# Recognition of TsaE by a helical minibinder

The surface that this binder covers has three parts: a loop rich in hydroxyl groups, an adjoining stretch of β-sheet, and a helical segment bearing leucine, aromatic and acidic side chains. It belongs to TsaE, a tRNA threonylcarbamoyladenosine biosynthesis protein from Desulfuromonadales.

Target sequence: MRTWSLTTACAAETRALGETLGALLTEHLIVGLWGDLGTGKTCLTQGLARGLGVPVEEPVTSPSYTLMNHYSGRLELHHFDLYRLAGPEDLVDLGFDEYLQGGGVVVVEWAERAPGIETEGLSIRLAHAGEEERRIDFVAEGRVAEALLARLAATLTTERGGG

Starting binder: LEEIRRALNRARREFEELAEEGKANDETIKEARKIVFAGFRAYRVAKRNGDKEAARILKRSAKELNRAVEEYR

Predicted starting complex, target first:
């Protein structure tokens, strides 16, 4: 397990963080997002999609009725938002677990509504740290996620420390 | 995979008809959602098997149904 935290100053910085993360992704990973409405989960996901190479012409939006949107970049991206999920039994009926079993990047907004999602992967918690500032806490579990987080932290520390 | 493709197209037509009349409800949405999930699963199988034509068709059909449901009201 590896952890890392930072504060972003604005939405553009949160989106850029997502883009750096997406650019570093090379294989299947589950990314769970926790945080209240308006903390930047979708903004981070929009950046991640761009980092994966999803064309800017394809809007990246949080799903509502279908719970899932799909995009293709360097890797397949399945973007889930479980805000409207009626109950965890609906995930079983939908075969949600099959999406967790590989074949691309899986981003899950409102990850607290998917029991067991934290077992292996990257967990990202977003919270307000000011009007536009956000505290962002990363927890990585498993070799792939831990290596990715180490690279992300090194990339962003070097950029910030270069000042 | 042909069975899933037909289900995707039927579901999209049926959903669009109900939505135009303002009659799509929670049950209609839940059924369409199940078919969207099945469609993208079938896409992943076709892609893994190297069946590029099936993958292309399944992806397009699943995205079209997804869009129809997401754009409702």
């Amino acid at each position: 397990m590896r952890t890392w935290s930072l504060t972003t100053a604005c939405a553009a910085e949160t989106r850029a963080l997502g883009e750096t993360l997406g650019a570093l992704l090379t294989e299947h990973l589950i990314v769970g997002l926790w945080g209240d409405l308006g903390t930047g989960k979708t903004c981070l996901t929009q950046g991640l999609a761009r980092g994966l190479g999803v064309p800017v012409e394809e809007p990246v939006t949080s799903p509502s009725y279908t719970l899932m949107n799909h995009y293709s970049g360097r890797l397949e991206l399945h973007h889930f938002d479980l805000y409207r999920l009626a109950g965890p039994e609906d995930l079983v009926d939908l075969g949600f677990d099959e999406y967790l079993q590989g074949g691309g990047v899986v981003v899950v907004e409102w990850a607290e509504r998917a029991p067991g999602i934290e077992t292996e992967g990257l967990s990202i918690r977003l919270a307000h740290a000011g009007e536009e500032e956000r505290r962002i806490d990363f927890v990585a579990e498993g070799r792939v996620a831990e290596a990715l987080l180490a690279r992300l932290a090194a990339t962003l520390t070097t950029e910030r420390g270069g000042g | 995979l042909e069975e899933i493709r037909r289900a995707l197209n039927r579901a999209r037509r049926e959903f669009e008809e109900l939505a135009e009349e303002g009659k799509a409800n929670d049950e209609t949405i839940k059924e369409a959602r199940k078919i969207v999930f099945a469609g993208f699963r079938a896409y992943r199988v076709a892609k893994r098997n190297g069946d590029k034509e099936a993958a292309r068709i399944l992806k397009r059909s699943a995205k079209e149904l997804n869009r129809a449901v997401e754009e409702y009201r």

The 73-residue binder begins with helices 2 and 3 against the target. All structures and outcomes here are computed, and none is measured in an assay. Each design is compared with the baseline, the best design so far, and its replacements are carried forward only if it improves on that baseline.

## F40Y/R41V/E70D

On binder helix 2, F40 lies against target M68, H70 and Y99, while R41 forms a salt bridge with target E98. On helix 3, E70 hydrogen-bonds to the target's S64–T66 loop.

This combination greatly weakens the predicted interaction, and no reliable pose emerges. The shorter aspartate may fall short of the loop, but the three effects cannot be separated.

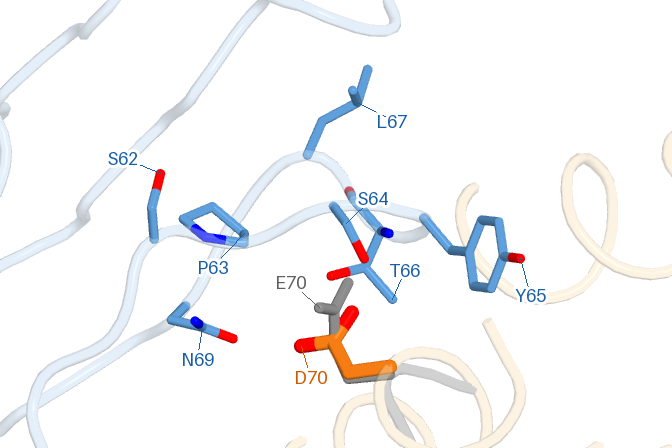
E70D laid onto the earlier pose, with the old side chain gray, the new one orange, and target residues, including S64, Y65 and T66, blue. Each close-up shows one of several predicted models, with close polar atoms joined by dashes; the text follows the consensus of the predictions, so the two can differ.

## V69R/E70L

Binder V69 rests against target T66, beside the loop-binding E70.

Predicted affinity falls far below the baseline, with no dependable placement. Leucine cannot make side-chain hydrogen bonds, and arginine may crowd the loop; either could contribute.

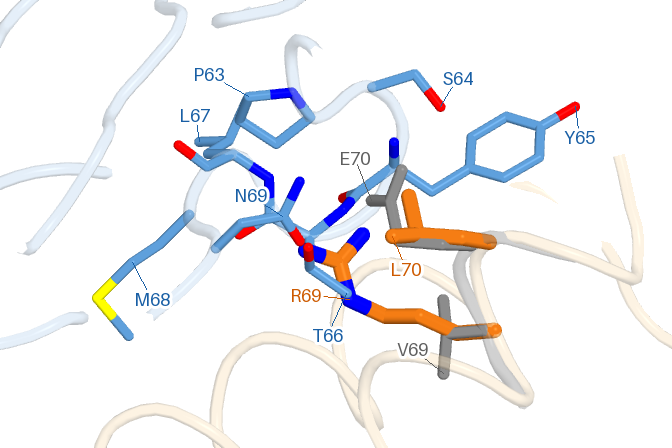
V69R/E70L laid onto the earlier pose near target P63–T66.

## F37L/Y72M

Binder F37, on helix 2, sits among target M68, F80, L94 and Y99. Y72, on helix 3, leans on target Y65.

Once these replacements are made, the binder is predicted to hold much more loosely, and its position becomes uncertain. Removing both aromatic rings plausibly sacrifices too much nonpolar contact.

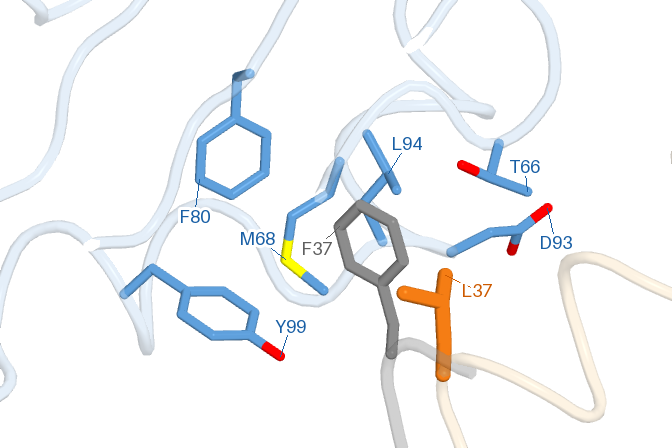
F37L with target M68, F80, L94 and Y99.

## R33T/K63L

R33, on binder helix 2, hydrogen-bonds to the backbone of target Y65 and lies along T66, L67 and L94. K63, on helix 3, pairs with target E58 and bonds to the H70 backbone.

With R33T/K63L in place, modelled engagement is far worse than the baseline's, and no trustworthy complex forms. Each replacement removes a long, positive hydrogen-bond donor, a likely cost.

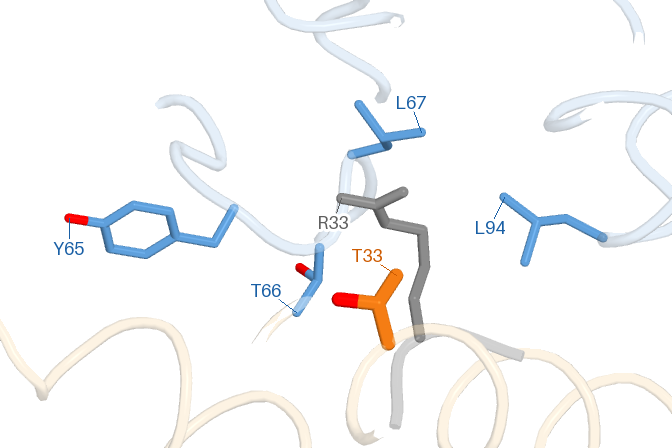
R33T with target Y65, T66, L67 and L94.

## I29V/E70M

Binder I29, on helix 2, touches target Y65, in the loop that E70 grips.

This design is expected to bind less tightly than the baseline. V29 still reaches Y65, and binder V69 now does too, but M70 merely rests on target T66. The lost hydrogen bonds to the loop are the likelier cause, although binder R41 and R44 also each give up a hydrogen bond.

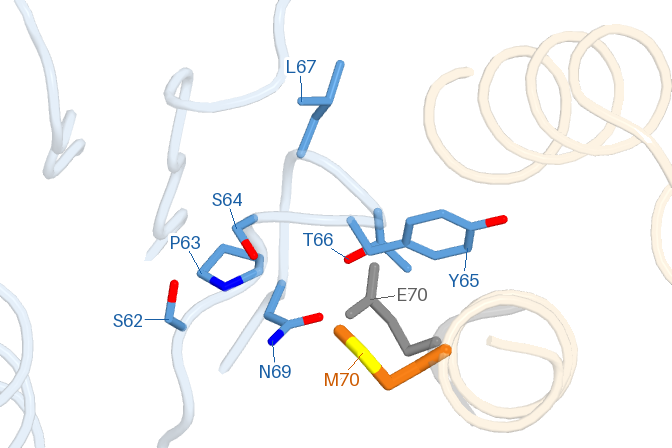
E70M beside the target's S62–L67 loop.

## R33L/F37M/E70P

Binder R33 and E70 both bond to the target loop's backbone, and F37 occupies the hydrophobic patch around target M68.

The prediction is a severe impairment, without a credible pose. Beyond the loss of polar groups and a ring, proline may distort helix 3.

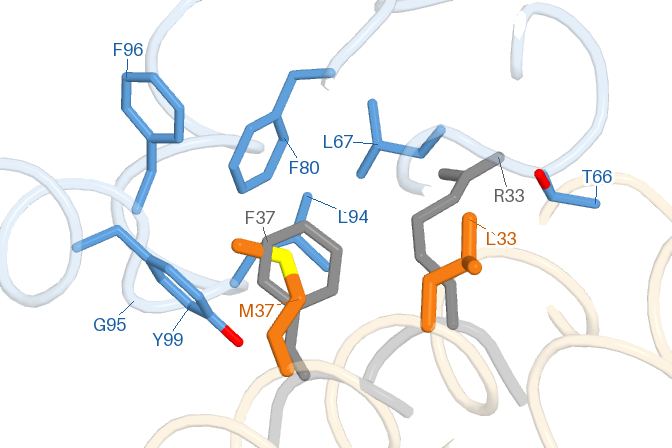
R33L/F37M with target L67, F80, L94 and Y99.

## Y43D/E70S

Y43, on binder helix 2, contacts and hydrogen-bonds to target E76 in the sheet, while E70 holds the loop.

The pair sharply weakens the computed interaction and leaves the placement unresolved. Aspartate could repel E76, and serine is probably too short to replace glutamate.

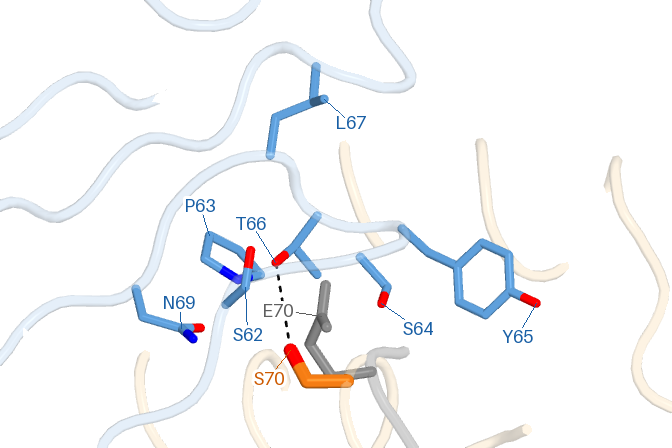
E70S near target S64, Y65 and T66.

## R41H

Besides its salt bridge with target E98, binder R41 bonds to the L94 backbone and lies against E98 and Y99.

Predicted affinity roughly matches the baseline, which is retained. H41 still touches E98 and keeps the main-chain hydrogen bond to Y99, but loses the salt bridge and the bond to L94. Those interactions therefore seem dispensable, perhaps because water competes for them.

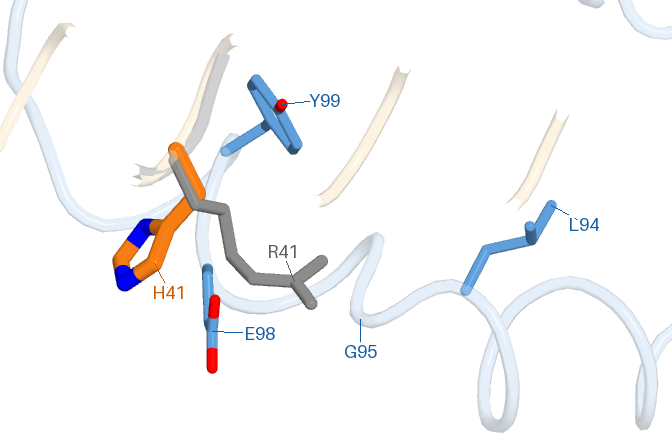
R41H with target L94, E98 and Y99.

## Y43W/R44K

Binder Y43 bonds to target E76. Its neighbour R44 lies against target Y99 and donates hydrogen bonds to the backbone of E98 and G102.

After these replacements, modelled binding is much looser, with no reliable arrangement. Lysine keeps the charge but lacks arginine's spread of donors, and tryptophan is bulkier and has no hydroxyl; either could matter.

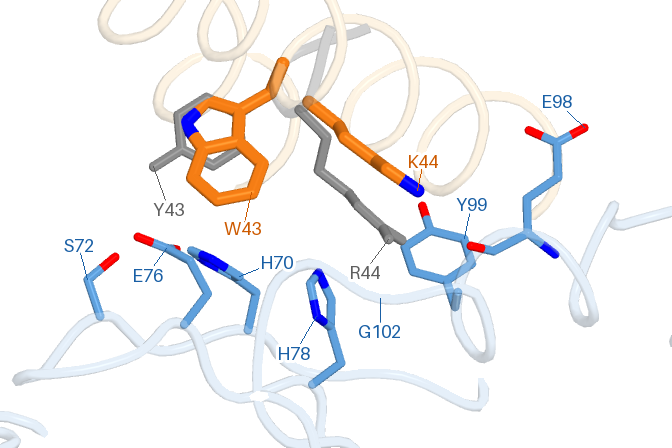
Y43W/R44K laid onto the earlier pose near target E76, E98, Y99 and G102.

## R33H/K34S/R44Q

Binder R33 and R44 bond to target backbone in the loop and around E98, respectively. K34, on helix 2, touches target L94.

Predicted engagement is far poorer than the baseline's, and the pose is uncertain. All three side chains shorten and lose most or all of their charge, so reach and electrostatics may both suffer.

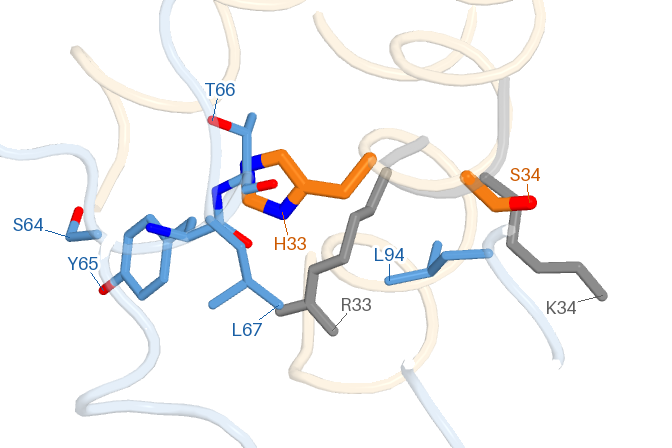
R33H/K34S laid onto the earlier pose near target Y65, L67 and L94.

## R33Q

Binder R33, which spans from the target's Y65 backbone to L94, is here replaced alone.

R33Q is expected to bind far less tightly than the baseline, and yields no dependable pose. Glutamine can donate hydrogen bonds, so arginine's length or charge appears necessary. This loss could also account for much of the decline in the earlier designs that replace R33.

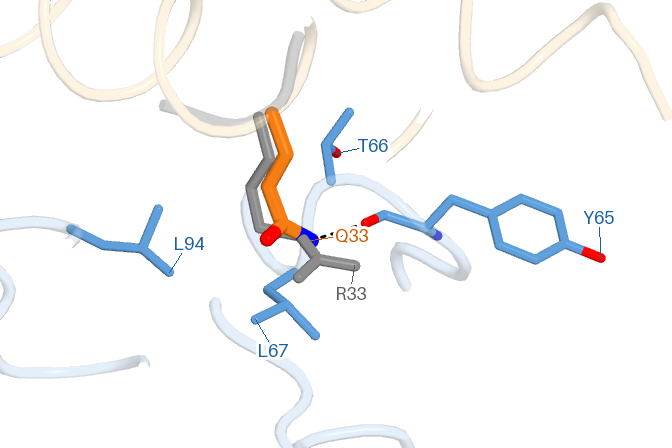
R33Q with target Y65, T66, L67 and L94.

## N9S/E16Q/K47L

N9 and E16, on binder helix 1, make no persistent contact with the target. K47, on helix 2, forms a salt bridge with target E76.

The prediction is an improvement, and this design becomes the baseline. L47 lies against E76, while S9 and Q16 remain out of steady contact. Nonpolar contact may serve as well as an exposed ion pair, but the gain cannot be assigned to one replacement.

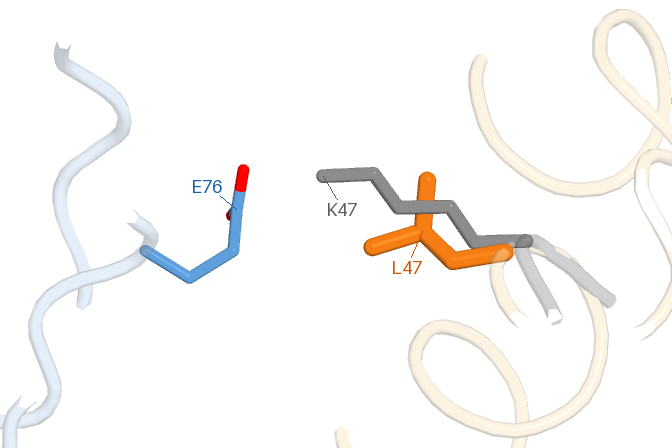
K47L beside target E76.

## E70Y

In the new baseline, binder E70 still covers target P63–T66 and bonds to the loop's backbone and to T66.

Tyrosine here weakens the predicted interaction. It only grazes target Y65 and T66, and binder N66 loses a hydrogen bond to T66. As with the other replacements at position 70, the inference is that this loop suits a carboxylate with glutamate's reach.

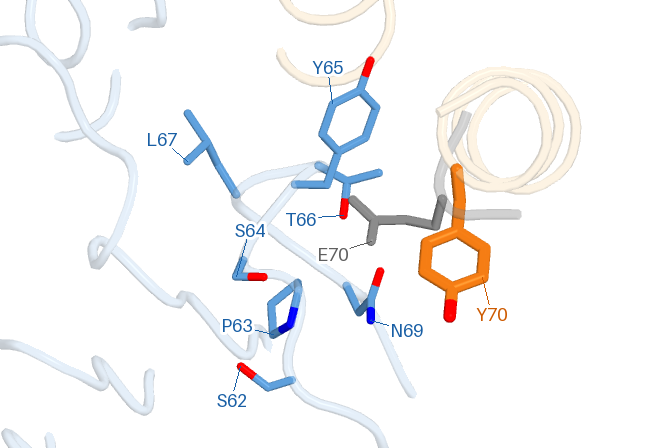
E70Y beside the target's S62–L67 loop.

## R41E/K63E/Y72R

Binder R41 and K63 pair with target E98 and E58, respectively, and Y72 now just brushes target Y65.

Computed affinity drops far below the baseline, with no convincing placement. Both charge reversals would set acid against acid, which may cost more than simply losing a salt bridge, as R41H does. The share of Y72R is unknown.

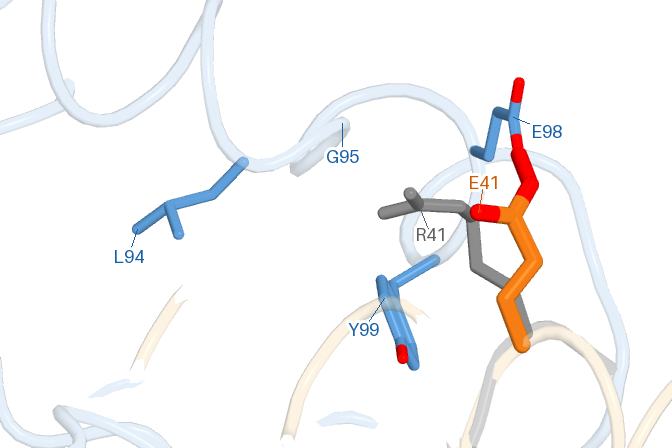
R41E with target L94, E98 and Y99.

## V69L

Binder V69, on helix 3, makes a small contact with target T66.

Once leucine is introduced, the binder is predicted to hold more loosely. L69 touches the same residue, so the contacts do not explain the decline. A larger side chain may fit less well, which would also be consistent with the design containing V69R.

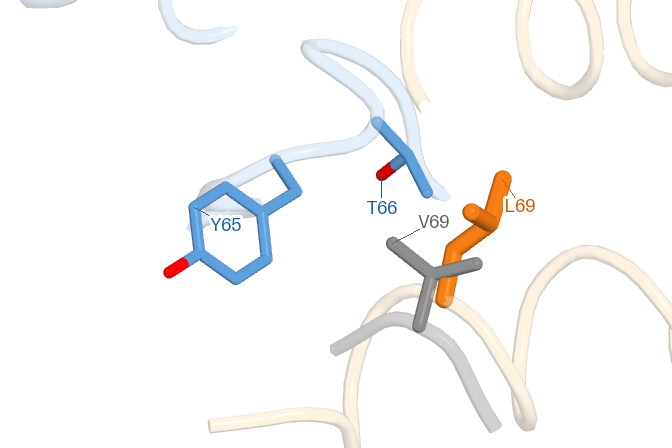
V69L with target Y65 and T66.

## F37L

Binder F37, nestled among target M68, F80, L94 and Y99, is now replaced by itself.

With leucine in place, modelled engagement is worse than the baseline's. L37 keeps the other partners but no longer reaches F80. Binder K34 gains contact with target D93, while R41 loses its main-chain bond to Y99. The patch apparently needs phenylalanine's size and shape as well as its hydrophobicity.

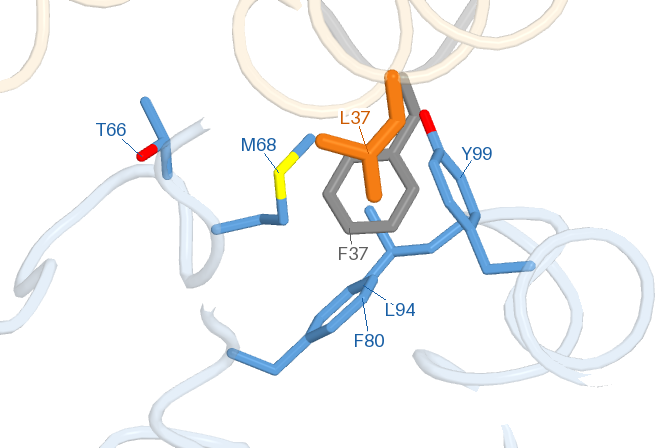
F37L with target M68, F80, L94 and Y99.

## I29L/F40H/R41K

Binder I29 touches target Y65, F40 lies against M68, H70, H78 and Y99, and R41 engages L94, E98 and Y99.

This design is expected to bind far less tightly than the baseline. L29 leaves Y65, H40 bonds to target H70 but loses H78 and Y99, and K41 retains only the salt bridge. Binder F37 also parts from Y99. New helix 3 contacts, from K63 to target N69 and R73 to Y65, evidently do not compensate for what may be the main loss, the packing around Y99.

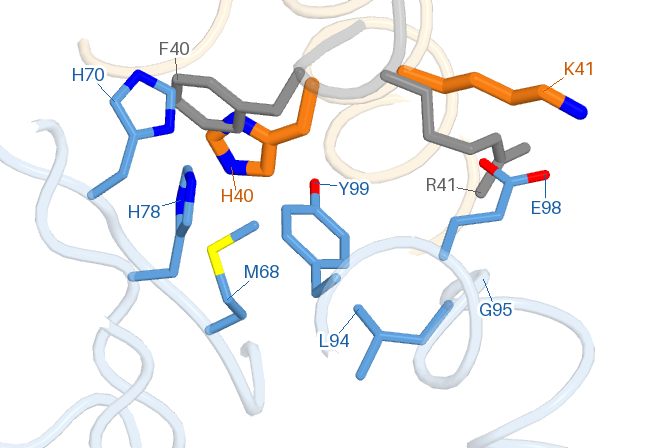
F40H/R41K with target M68, H70, H78, E98 and Y99.

## E31K/R60K

Neither E31, on binder helix 2, nor R60, on helix 3, has a lasting contact with the target.

The prediction is an improvement, and both replacements join the baseline. Neither lysine makes steady contact, so the interface offers no direct explanation. A more positive binder might suit the target's acidic groups.

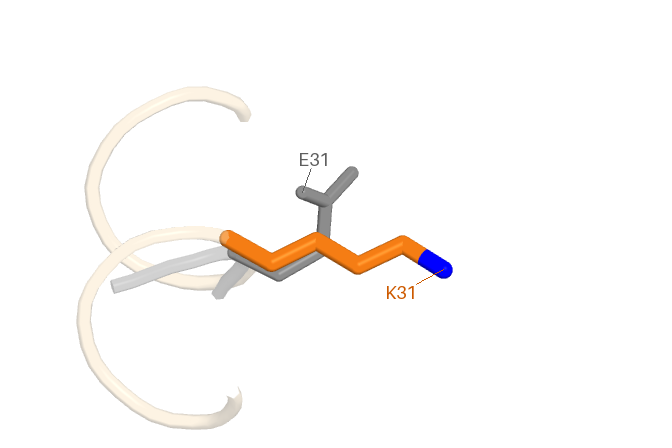
E31K, with no target residue close enough to be drawn.

## A55V

A55, on binder helix 3, likewise has no regular target contact.

A55V strengthens the predicted interaction and is kept. Valine stays clear of the target, but the pose shifts. On helix 1, R5 gains a salt bridge with target E58, and E2 bonds to target S72 despite approaching the like-charged E58. Binder Y43 leaves target E76, and R41 no longer lies against Y99. The larger side chain may act indirectly, by altering how the helices pack.

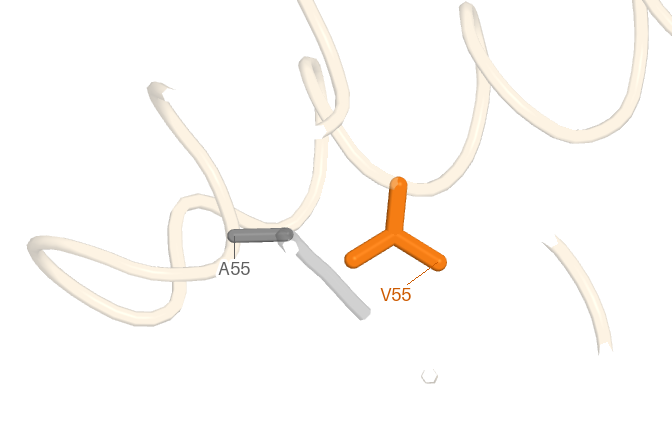
A55V, with the old binder laid onto the new pose and no target residue close enough to be drawn.

## The resulting complex

The best design carries N9S/E16Q/E31K/K47L/A55V/R60K. Its interface is modelled with confidence, and it is predicted to bind far better than the starting binder.

Final binder: LEEIRRALSRARREFQELAEEGKANDETIKKARKIVFAGFRAYRVALRNGDKEAVRILKKSAKELNRAVEEYR

Helix 2 still covers the hydrophobic patch, but helix 1 now faces the loop and sheet in place of helix 3. Binder Q16 hydrogen-bonds to target S64 and the backbone of Y65 and T66, much as E70 does in the earlier pose. Binder S9 bonds to target N69, and R12 to T66.

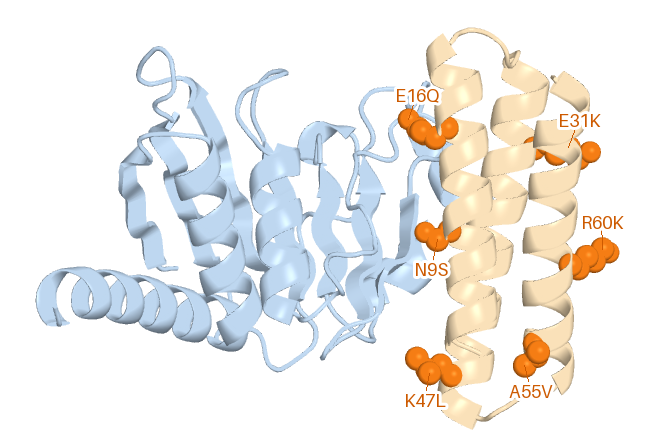
The final complex, with the target pale blue, the binder pale orange, and side chains that differ from the start as orange spheres.

## What the target asks of a binder

The predictions favor a core on helix 2: arginine at binder position 33 to reach the target's Y65 backbone, and phenylalanine at 37 to fill the patch formed by M68, F80, L94 and Y99. They also support keeping F40 and R44, although these are only replaced in combination. Position 41 accepts arginine or histidine, and leucine at 47 is compatible with target E76.

The target's S64–T66 loop appears to want a polar side chain long enough to bond to its backbone: E70 in the starting pose, Q16 in the final one. While helix 3 faces the loop, valine is preferred to leucine at 69.

The predictions discourage shortening R33, shrinking F37 and covering the loop without hydrogen bonds, and, less certainly, placing acids opposite target E58, E76 or E98. Positions away from the interface also deserve attention, since a replacement as small as A55V can change the modelled pose.